Student: The target is Protein yippee-like, possibly a single domain of it: QPRLTRGATFRSYLPRCHRTYSCVHCRAHLAKHDELISKSFQGSHGRAYLFNSVVNVGCGPAEQRLLLTGLHSVADIFCESCKTTLGWKYEQAFETSQKYKEGKYIIEMSHMVKDNGWD

The starting antibody Fv is: VH: EVQLVQSGAEVKKPGSSVKVSCKASGGSFRNSTFSWVRQAPGQGLEWMGGIILILGTTNYAQKFQGRVTITADESTSTAYMELSSLRSEDTAVYYCARGNMKGSYIPLGIDSWGQGTLVTVSS VL: NFMLTQPHSVSESPGKTVTISCTRSSGSIRLNSVYWYQQRPGSAPTTVIYRTTYRPSGVPDRFSGSIDSSSNSASLTISGLKTEDEADYYCQSFDLSLLVGVFGGGTKLTVL

Computed backbone of the complex, before any changes:
């Protein structure tokens, strides 16, 4: 029956509570700051953040949209709890230079608040 | 809000050309798409073409390719549509229409309509 | 390109619900989104649905838009019909690769 080694106590190397973003309307948790890829996006209601992953988010059907960076297939995303529109998910980018966005999520800043772990 | 005010009605002879203006006020002119849509008497809406200002591109319905020219003047916030080689079947109300770019999204649909310009082609 | 087919006319009584269809002949109606416009006699059109299901500010929530992917069609539904809803209704969809738009033939709604 192997035992844990005695020298491994400690300290989680995780930071204290993760910095998080929550839905502005219902306060459901949406994303961790550690998942933020870029702050340099724009949505219909102002600045938007690109996240690698999100939680408590539902997706609508994908549709094609013409963006300044070319044709994309995207799906609107919503807070699963209160159904407030949050942003969109990139399903496909038709330009090679834009493919890094595929599978990633945009949440508009107007739809989220900093919730936990911020000083 | 955005308003679109078009030039007045015109009576033209067959074979001539017409140029309709559309002055936009409110919003950002450069961040707009403009479409031209016509409606013959008793008929439905027919899309003629459009201009996407931020991209500097124009696109036309195949039916009008070669006869329609859509331009814009950012300094006067005015879009233009010129239709050449007019025929009696070109008698219609011509609408200027605008889509507002949101963030990086370039809309091809319409959120604002001009009042329309009647063009009558008769001998 | 493609065509959008609408019924020529529909009628219904005040207080009831009407649905106007818009069927796309080729290419996906879901992927290319749909706009709906209302035109009262003698007036310019106004937009009542954008991007398939959304209402502009000021449009009553009794107007709604939907998609049926299996029939490649969109629908405009107007519930609680009022006499002021009597108008012509047009759908529009797009070919995003060619950057062109196409209107349906229009539907005259009569409120009896």
């Amino acid at each position: 029956q192997p035992r844990l080694t005695r020298g491994a106590t400690f300290r989680s190397y995780l930071p204290r509570c993760h910095r998080t973003y929550s839905c502005v309307h219902c306060r459901a948790h949406l994303a961790k700051h550690d998942e933020l890829i870029s702050k340099s996006f724009q949505g219909s209601h102002g600045r938007a953040y690109l996240f690698n992953s999100v939680v408590n988010v539902g997706c609508g059907p994908a549709e094609q949209r013409l963006l300044l960076t070319g044709l994309h297939s995207v799906a609107d995303i919503f807070c699963e709890s209160c159904k407030t529109t949050l942003g969109w998910k990139y399903e496909q980018a038709f330009e090679t230079s834009q493919k890094y966005k595929e599978g990633k999520y945009i949440i508009e800043m107007s739809h989220m608040v900093k919730d936990n772990g911020w000083d | 809000e955005v308003q679109l005010v078009q030039s007045g009605a015109e009576v033209k002879k067959p074979g001539s050309s017409v140029k309709v203006s559309c002055k936009a006020s409110g919003g950002s002119f450069r961040n707009s798409t403009f479409s031209w849509v016509r409606q013959a008497p008793g008929q439905g809406l027919e899309w003629m073409g459009g201009i996407i200002l931020i991209l500097g591109t124009t696109n036309y319905a195949q039916k009008f390719q070669g006869r329609v020219t859509i331009t814009a003047d950012e300094s006067t916030s005015t879009a233009y549509m010129e239709l050449s080689s007019l025929r009696s079947e070109d008698t219609a109300v011509y609408y200027c229409a605008r889509g507002n770019m949101k963030g990086s999204y370039i809309p091809l649909g319409i959120d604002s309509w001009g009042q329309g310009t009647l063009v009558t082609v008769s001998s | 390109n493609f065509m959008l087919t609408q019924p020529h006319s529909v009628s219904e009584s005040p207080g009831k619900t009407v649905t106007i269809s818009c069927t796309r002949s080729s290419g996906s109606i879901r992927l290319n989104s749909v706009y709906w416009y209302q035109q009262r006699p003698g007036s310019a059109p106004t937009t009542v649905i954008y991007r398939t299901t959304y209402r502009p500010s000021g449009v009553p929530d009794r107007f709604s838009g939907s998609i049926d992917s299996s029939s490649n069609s969109a629908s405009l539904t107007i519930s609680g019909l009022k006499t002021e809803d009597e108008a012509d209704y047009y759908c529009q969809s797009f070919d995003l690769s060619l950057l062109v738009g196409v209107f349906g033939g229009g539907t005259k709604l009569t409120v009896l």

Where does it sit?

Tutor: Mainly along target residues A62 to L68, a strand and its adjoining loops. Numbering is sequential along each chain; antibody residues carry VH or VL, and unprefixed residues are the target's. All structures and binding changes here are computed, with no measurement to confirm them.

Backbone hydrogen bonds join VL L31 to Q64, VH I106 to L66, and VH S104 to L68. VH I54, VH M101 and VH I106 gather around hydrophobic L68, VL L96 rests on Q64 and L71, and VL R51 forms salt bridges with E63 and D76.

Student: Is VH M101L + VH G103E + VL L31R harmful or helpful?

Tutor: Harmful, according to the prediction. Beforehand, VH M101 touches L68, VH G103 skims Q42 to S44, and VL L31 lies against Q64. The variant cannot be placed reliably, so its contacts offer no explanation.

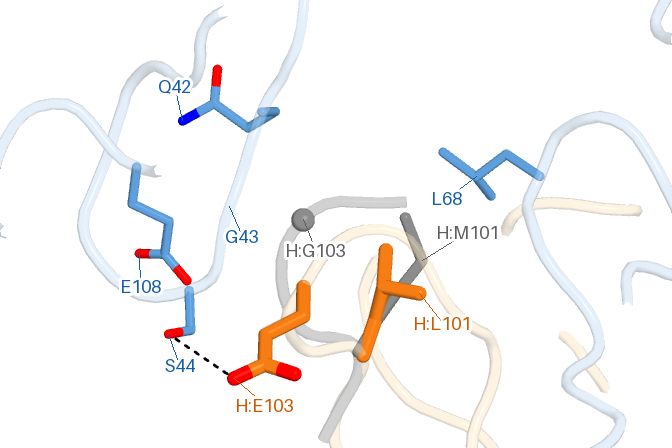
VH G103E and VH M101L near Q42, S44 and L68, with old side chains gray, new ones orange and target residues blue. Dashes in these pictures mark polar contacts in a single prediction; a bond that most other predictions lack is treated as absent in the text.

Student: Summarise what VH I54L + VH S104D + VH I106Y does to binding.

Tutor: Predicted binding is reduced. All three original residues touch L68, and the variant has no dependable pose. Aspartate may suit that greasy neighbourhood poorly, but this step isolates nothing.

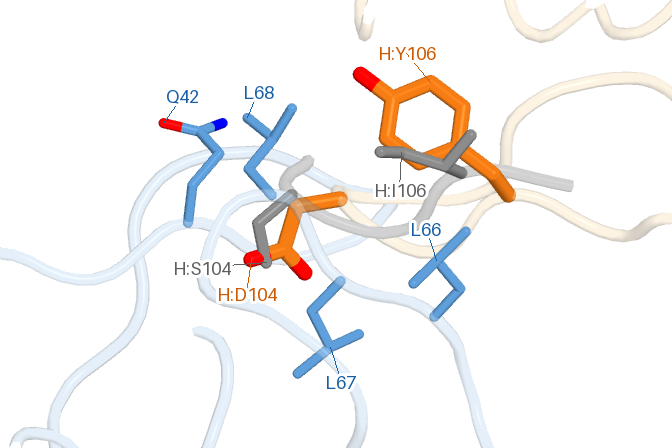
VH S104D and VH I106Y near L66, L67 and L68.

Student: Does VH G103Y + VL L96I + VL L99I hold the target more tightly?

Tutor: Seemingly not; its modelled grip loosens. VH Y103 reaches S44 to G46 and hydrogen-bonds to the H45 backbone. VL I96 adds L66 to its contacts, and VL I99 settles against L66 too. These extra contacts don't explain the loss. The start remains the running best.

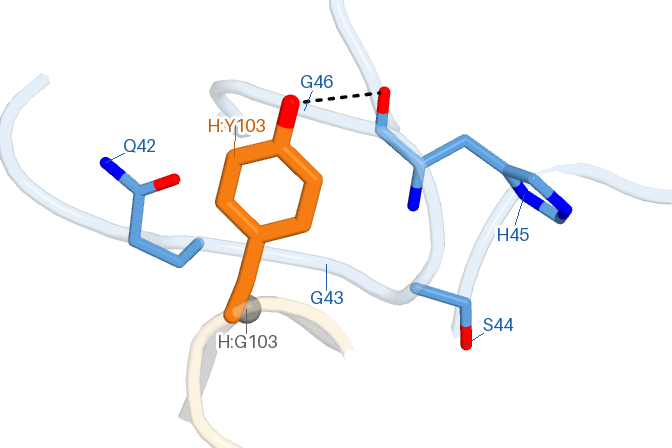
VH G103Y beside target residues Q42 to G46.

Student: Quick question: does VH S104Y + VL R30G + VL L31R bind better?

Tutor: Yes, predicted binding goes up, making this the running best. In CDR-H3, VH Y104 trades serine's L68 contacts for a hydrogen bond to R65 and packing against R65, L67, V74 and W88, plausible company for an aromatic ring. In CDR-L1, VL G30 gives up a hydrogen bond to the A62 backbone, while VL R31 keeps the Q64 contacts.

Elsewhere, E63 gains a hydrogen bond from VL S33 and loses its salt bridge, and VL Y54 releases D76. No single mutation can take the credit.

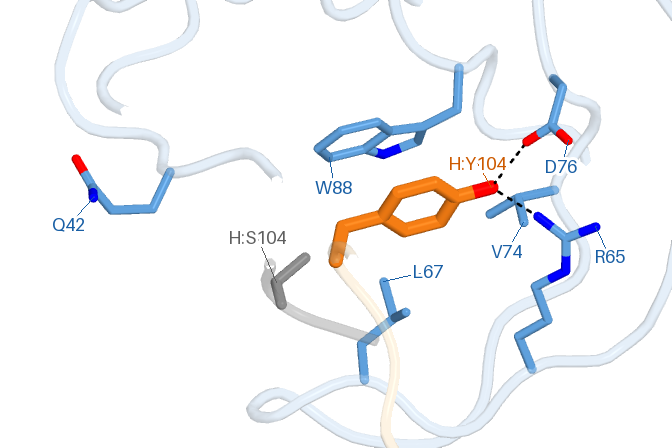
VH S104Y near R65, L67, V74 and W88, with the old binder laid onto the new pose.

Student: Is VH I54F + VH Y105A + VL T52K stronger or weaker than the running best?

Tutor: Far weaker, as modelled. VH F54 still touches L68, VH A105 still touches R65, and VL K52 gains a salt bridge to E63. However, VH M101 leaves L68 and VL L96 leaves L71. Losing that packing and the tyrosine ring may outweigh the new charge pair.

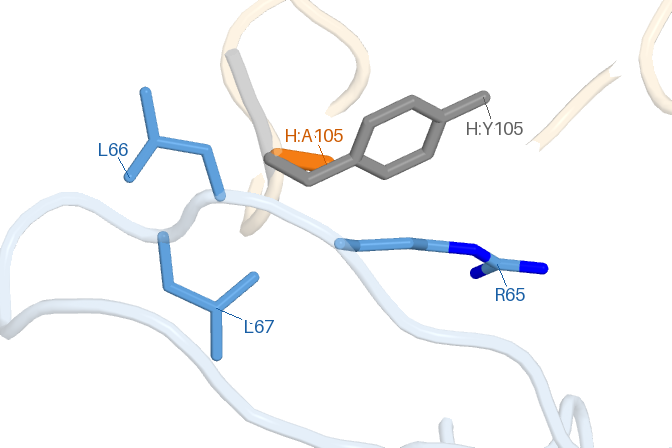
VH Y105A beside R65, L66 and L67.

Student: Can I order VL S33R + VL R51Y + VL L96H without worrying about losing binding?

Tutor: No, binding is expected to drop sharply. The original residues engage E63, D76 and the Q64/L71 patch, respectively. No trustworthy pose emerges, though tyrosine cannot supply the charge that VL R51 offers D76.

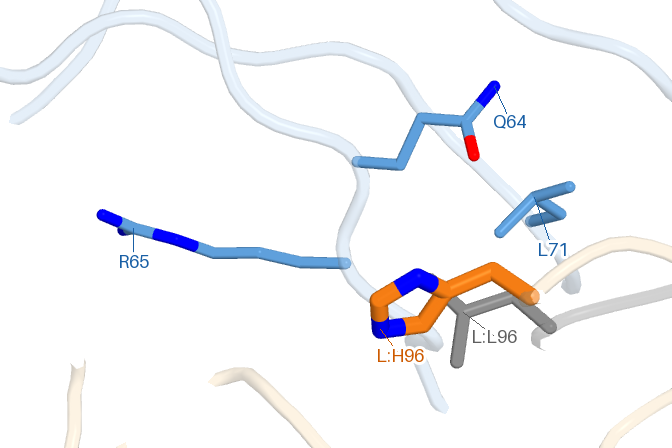
VL L96H near Q64, R65 and L71.

Student: Does VH M101L + VH Y105W + VL R31L help or harm?

Tutor: It apparently harms predicted binding. VH W105 adds L67 to its R65 contact, but VH L101 only grazes L68, and VL L31 retains just the backbone bond to Q64. VH Y104 also swaps its R65 hydrogen bond for a backbone bond to L68. Thinner packing at L68 and Q64 may contribute.

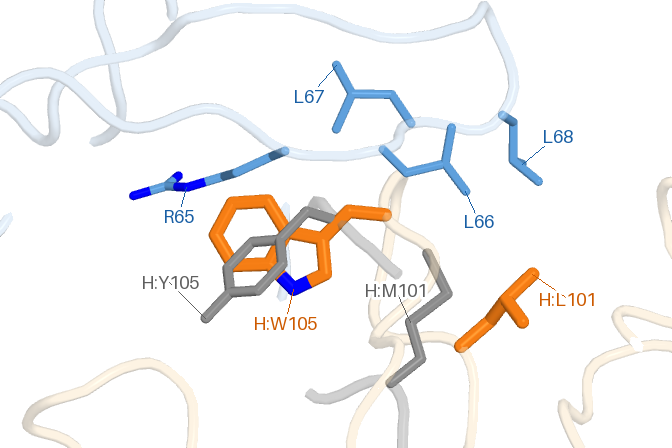
VH Y105W and VH M101L along target residues R65 to L68.

Student: What is the binding consequence of VH G103E + VH Y104G?

Tutor: Greatly reduced binding is predicted, with no reliable pose. The ring lying against R65, L67, V74 and W88 disappears, and a charge replaces glycine near S44. Either mutation might unsettle the loop.

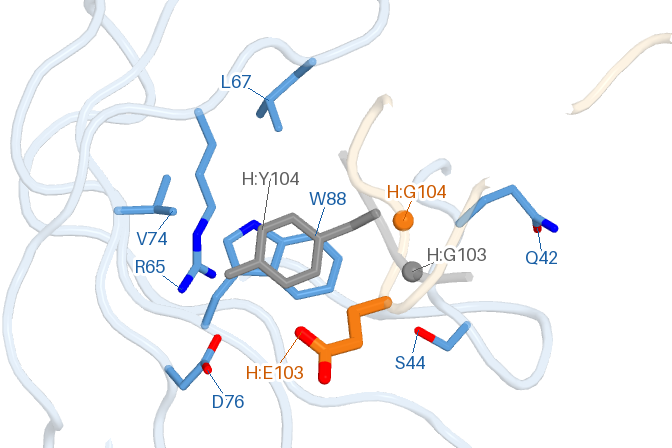
VH Y104G and VH G103E near S44, R65, L67 and W88, with the variant laid onto the earlier pose.

Student: Does VL S33Y alone tighten the hold?

Tutor: Seemingly not; the computed grip loosens greatly. Tyrosine keeps serine's hydrogen bond to E63 and adds one to R65, but the salt bridge from VL R51 to D76 disappears. The bulky ring probably disturbs this charged cluster, costing more than its new bond returns.

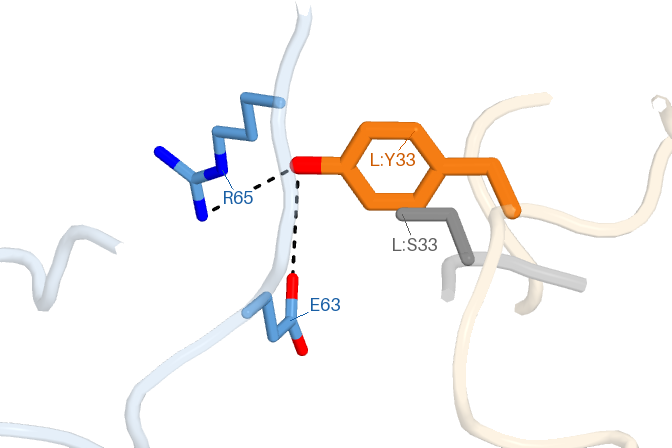
VL S33Y beside E63 and R65.

Student: Briefly, does VH I106L + VL G30I + VL N32E improve binding?

Tutor: No, it is predicted to bind far worse. In the running best, VH I106 lies on L66 and L68, VL G30 skims A62 and E63, and VL N32 hydrogen-bonds to Q64. The new glutamate might repel E63, but with the pose uncertain, that is conjecture.

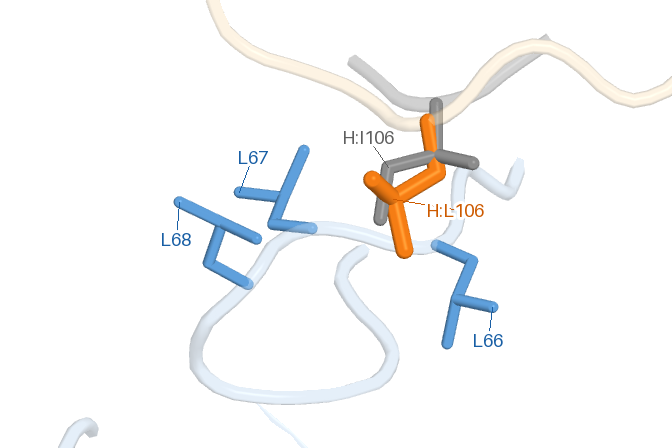
VH I106L beside L66, L67 and L68.

Student: Is VH G103M + VH Y105D + VL T52P a stronger or weaker binder than the running best?

Tutor: Much weaker, by prediction, and its placement is unresolved. The tyrosine against R65 is removed, and proline could distort CDR-L2. Every variant so far replacing VH G103 has lost, hinting that the loop needs glycine's flexibility, although other mutations always came along.

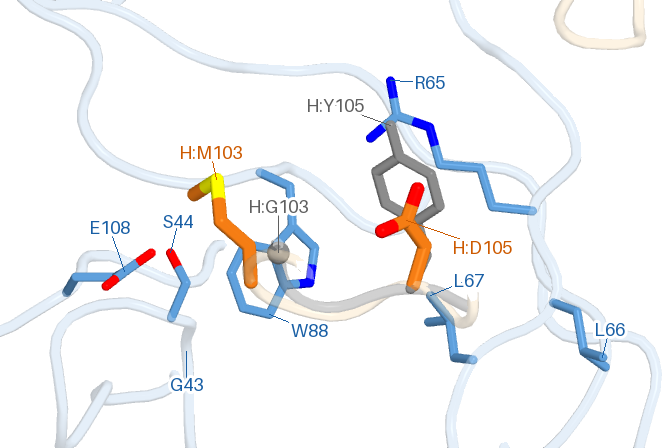
VH G103M and VH Y105D near S44, R65 and L67.

Student: Could I order VH Y104S without sacrificing binding?

Tutor: Yes, predicted binding holds about steady. Serine gives up the ring's contacts but recovers its backbone bond and packing with L68, while VH I106 regains L67. The arrangements seem comparable, suggesting that the earlier gain owes something to the accompanying VL mutations. The running best keeps VH Y104.

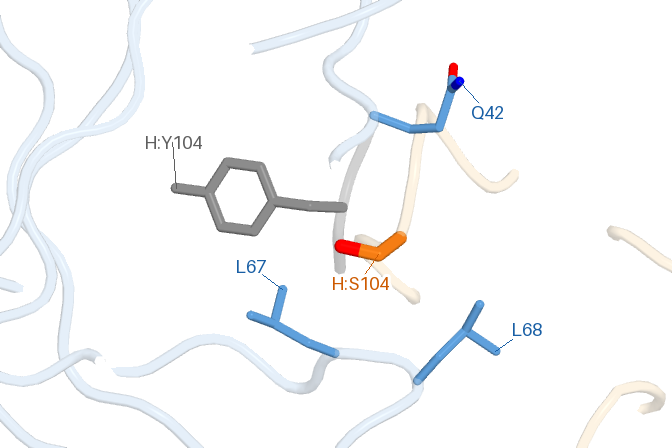
VH Y104S near Q42, L67 and L68, with the old binder laid onto the new pose.

Student: Is VH L55G harmful or helpful?

Tutor: Harmful, the prediction suggests. This CDR-H2 leucine only brushes L66 and L68, and glycine makes no lasting contact. Even light hydrophobic cover may matter, or glycine may loosen the loop.

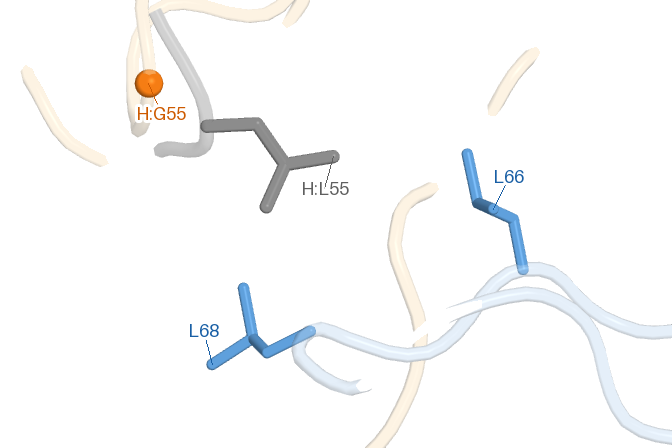
VH L55G near L66 and L68.

Student: Sum up the effect of VH I106W.

Tutor: Enhanced binding is predicted, and it becomes the running best. Tryptophan preserves the backbone bond to L66, and its packing moves from L66 and L68 to L67 and L68. Its broad ring may cover these leucines better; the earlier losses with tyrosine and leucine here involved other mutations. Contacts alone don't settle it, since VH M101 leaves L68, VL S33 leaves E63 and VL L99 leaves L66.

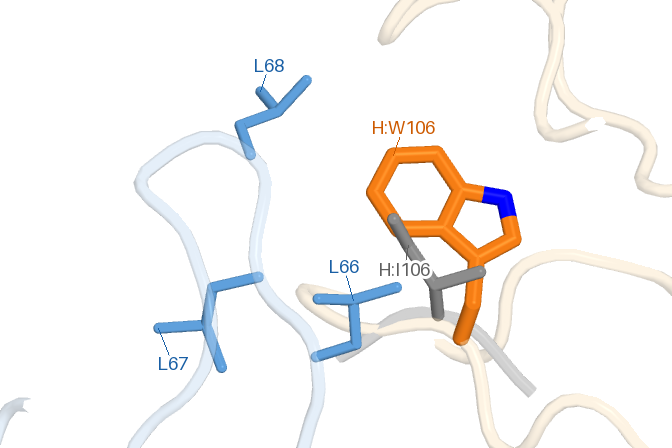
VH I106W beside L66, L67 and L68.

Student: Does VH P107N + VL L96F hold on more tightly?

Tutor: Seemingly yes, as modelled, and both mutations carry forward. In CDR-L3, VL F96 keeps Q64 and L71 and exchanges R65 for L66, a natural partner for a nonpolar ring. VL S33 regains its E63 bond. Neither residue at VH 107 makes steady contact, but removing proline could reshape CDR-H3, so the credit cannot be assigned.

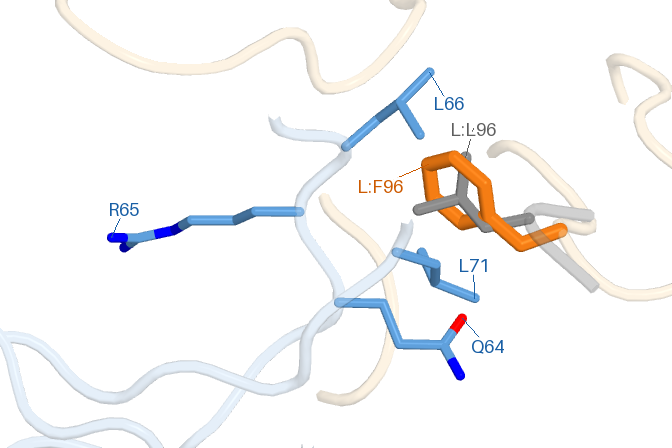
VL L96F near Q64, R65, L66 and L71.

Student: Which design is best overall?

Tutor: The one with VH S104Y + VH I106W + VH P107N + VL R30G + VL L31R + VL L96F. It has a confidently modelled interface and is predicted to bind far better than the start: VH: EVQLVQSGAEVKKPGSSVKVSCKASGGSFRNSTFSWVRQAPGQGLEWMGGIILILGTTNYAQKFQGRVTITADESTSTAYMELSSLRSEDTAVYYCARGNMKGYYWNLGIDSWGQGTLVTVSS VL: NFMLTQPHSVSESPGKTVTISCTRSSGSIGRNSVYWYQQRPGSAPTTVIYRTTYRPSGVPDRFSGSIDSSSNSASLTISGLKTEDEADYYCQSFDFSLLVGVFGGGTKLTVL

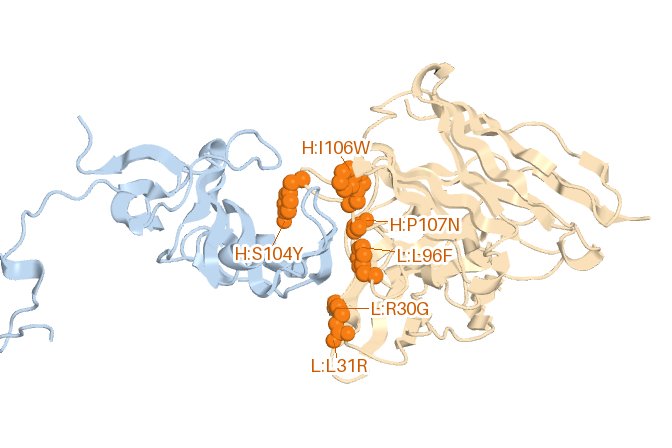
The final complex, with the target pale blue, the binder pale orange and side chains differing from the start as orange spheres.

Student: What does this target want from a binder?

Tutor: The predictions favor backbone pairing, VL 31 with Q64 and VH 106 with L66, surrounded by hydrophobic cover for the target's leucines. Tryptophan at VH 106 and leucine at VH 55 have the most direct support. VH I54, VH Y105 and VL F96 complete that cover, while VH 104 accepts tyrosine or serine.

On the polar side, they favor VL G30 with VL R31, compact hydrogen-bonding residues at VL 32 and VL 33 for Q64 and E63, and positive VL R51 facing D76. They disfavor tyrosine at VL 33, glycine at VH 55 and, less certainly, replacing VH G103 or VH Y105.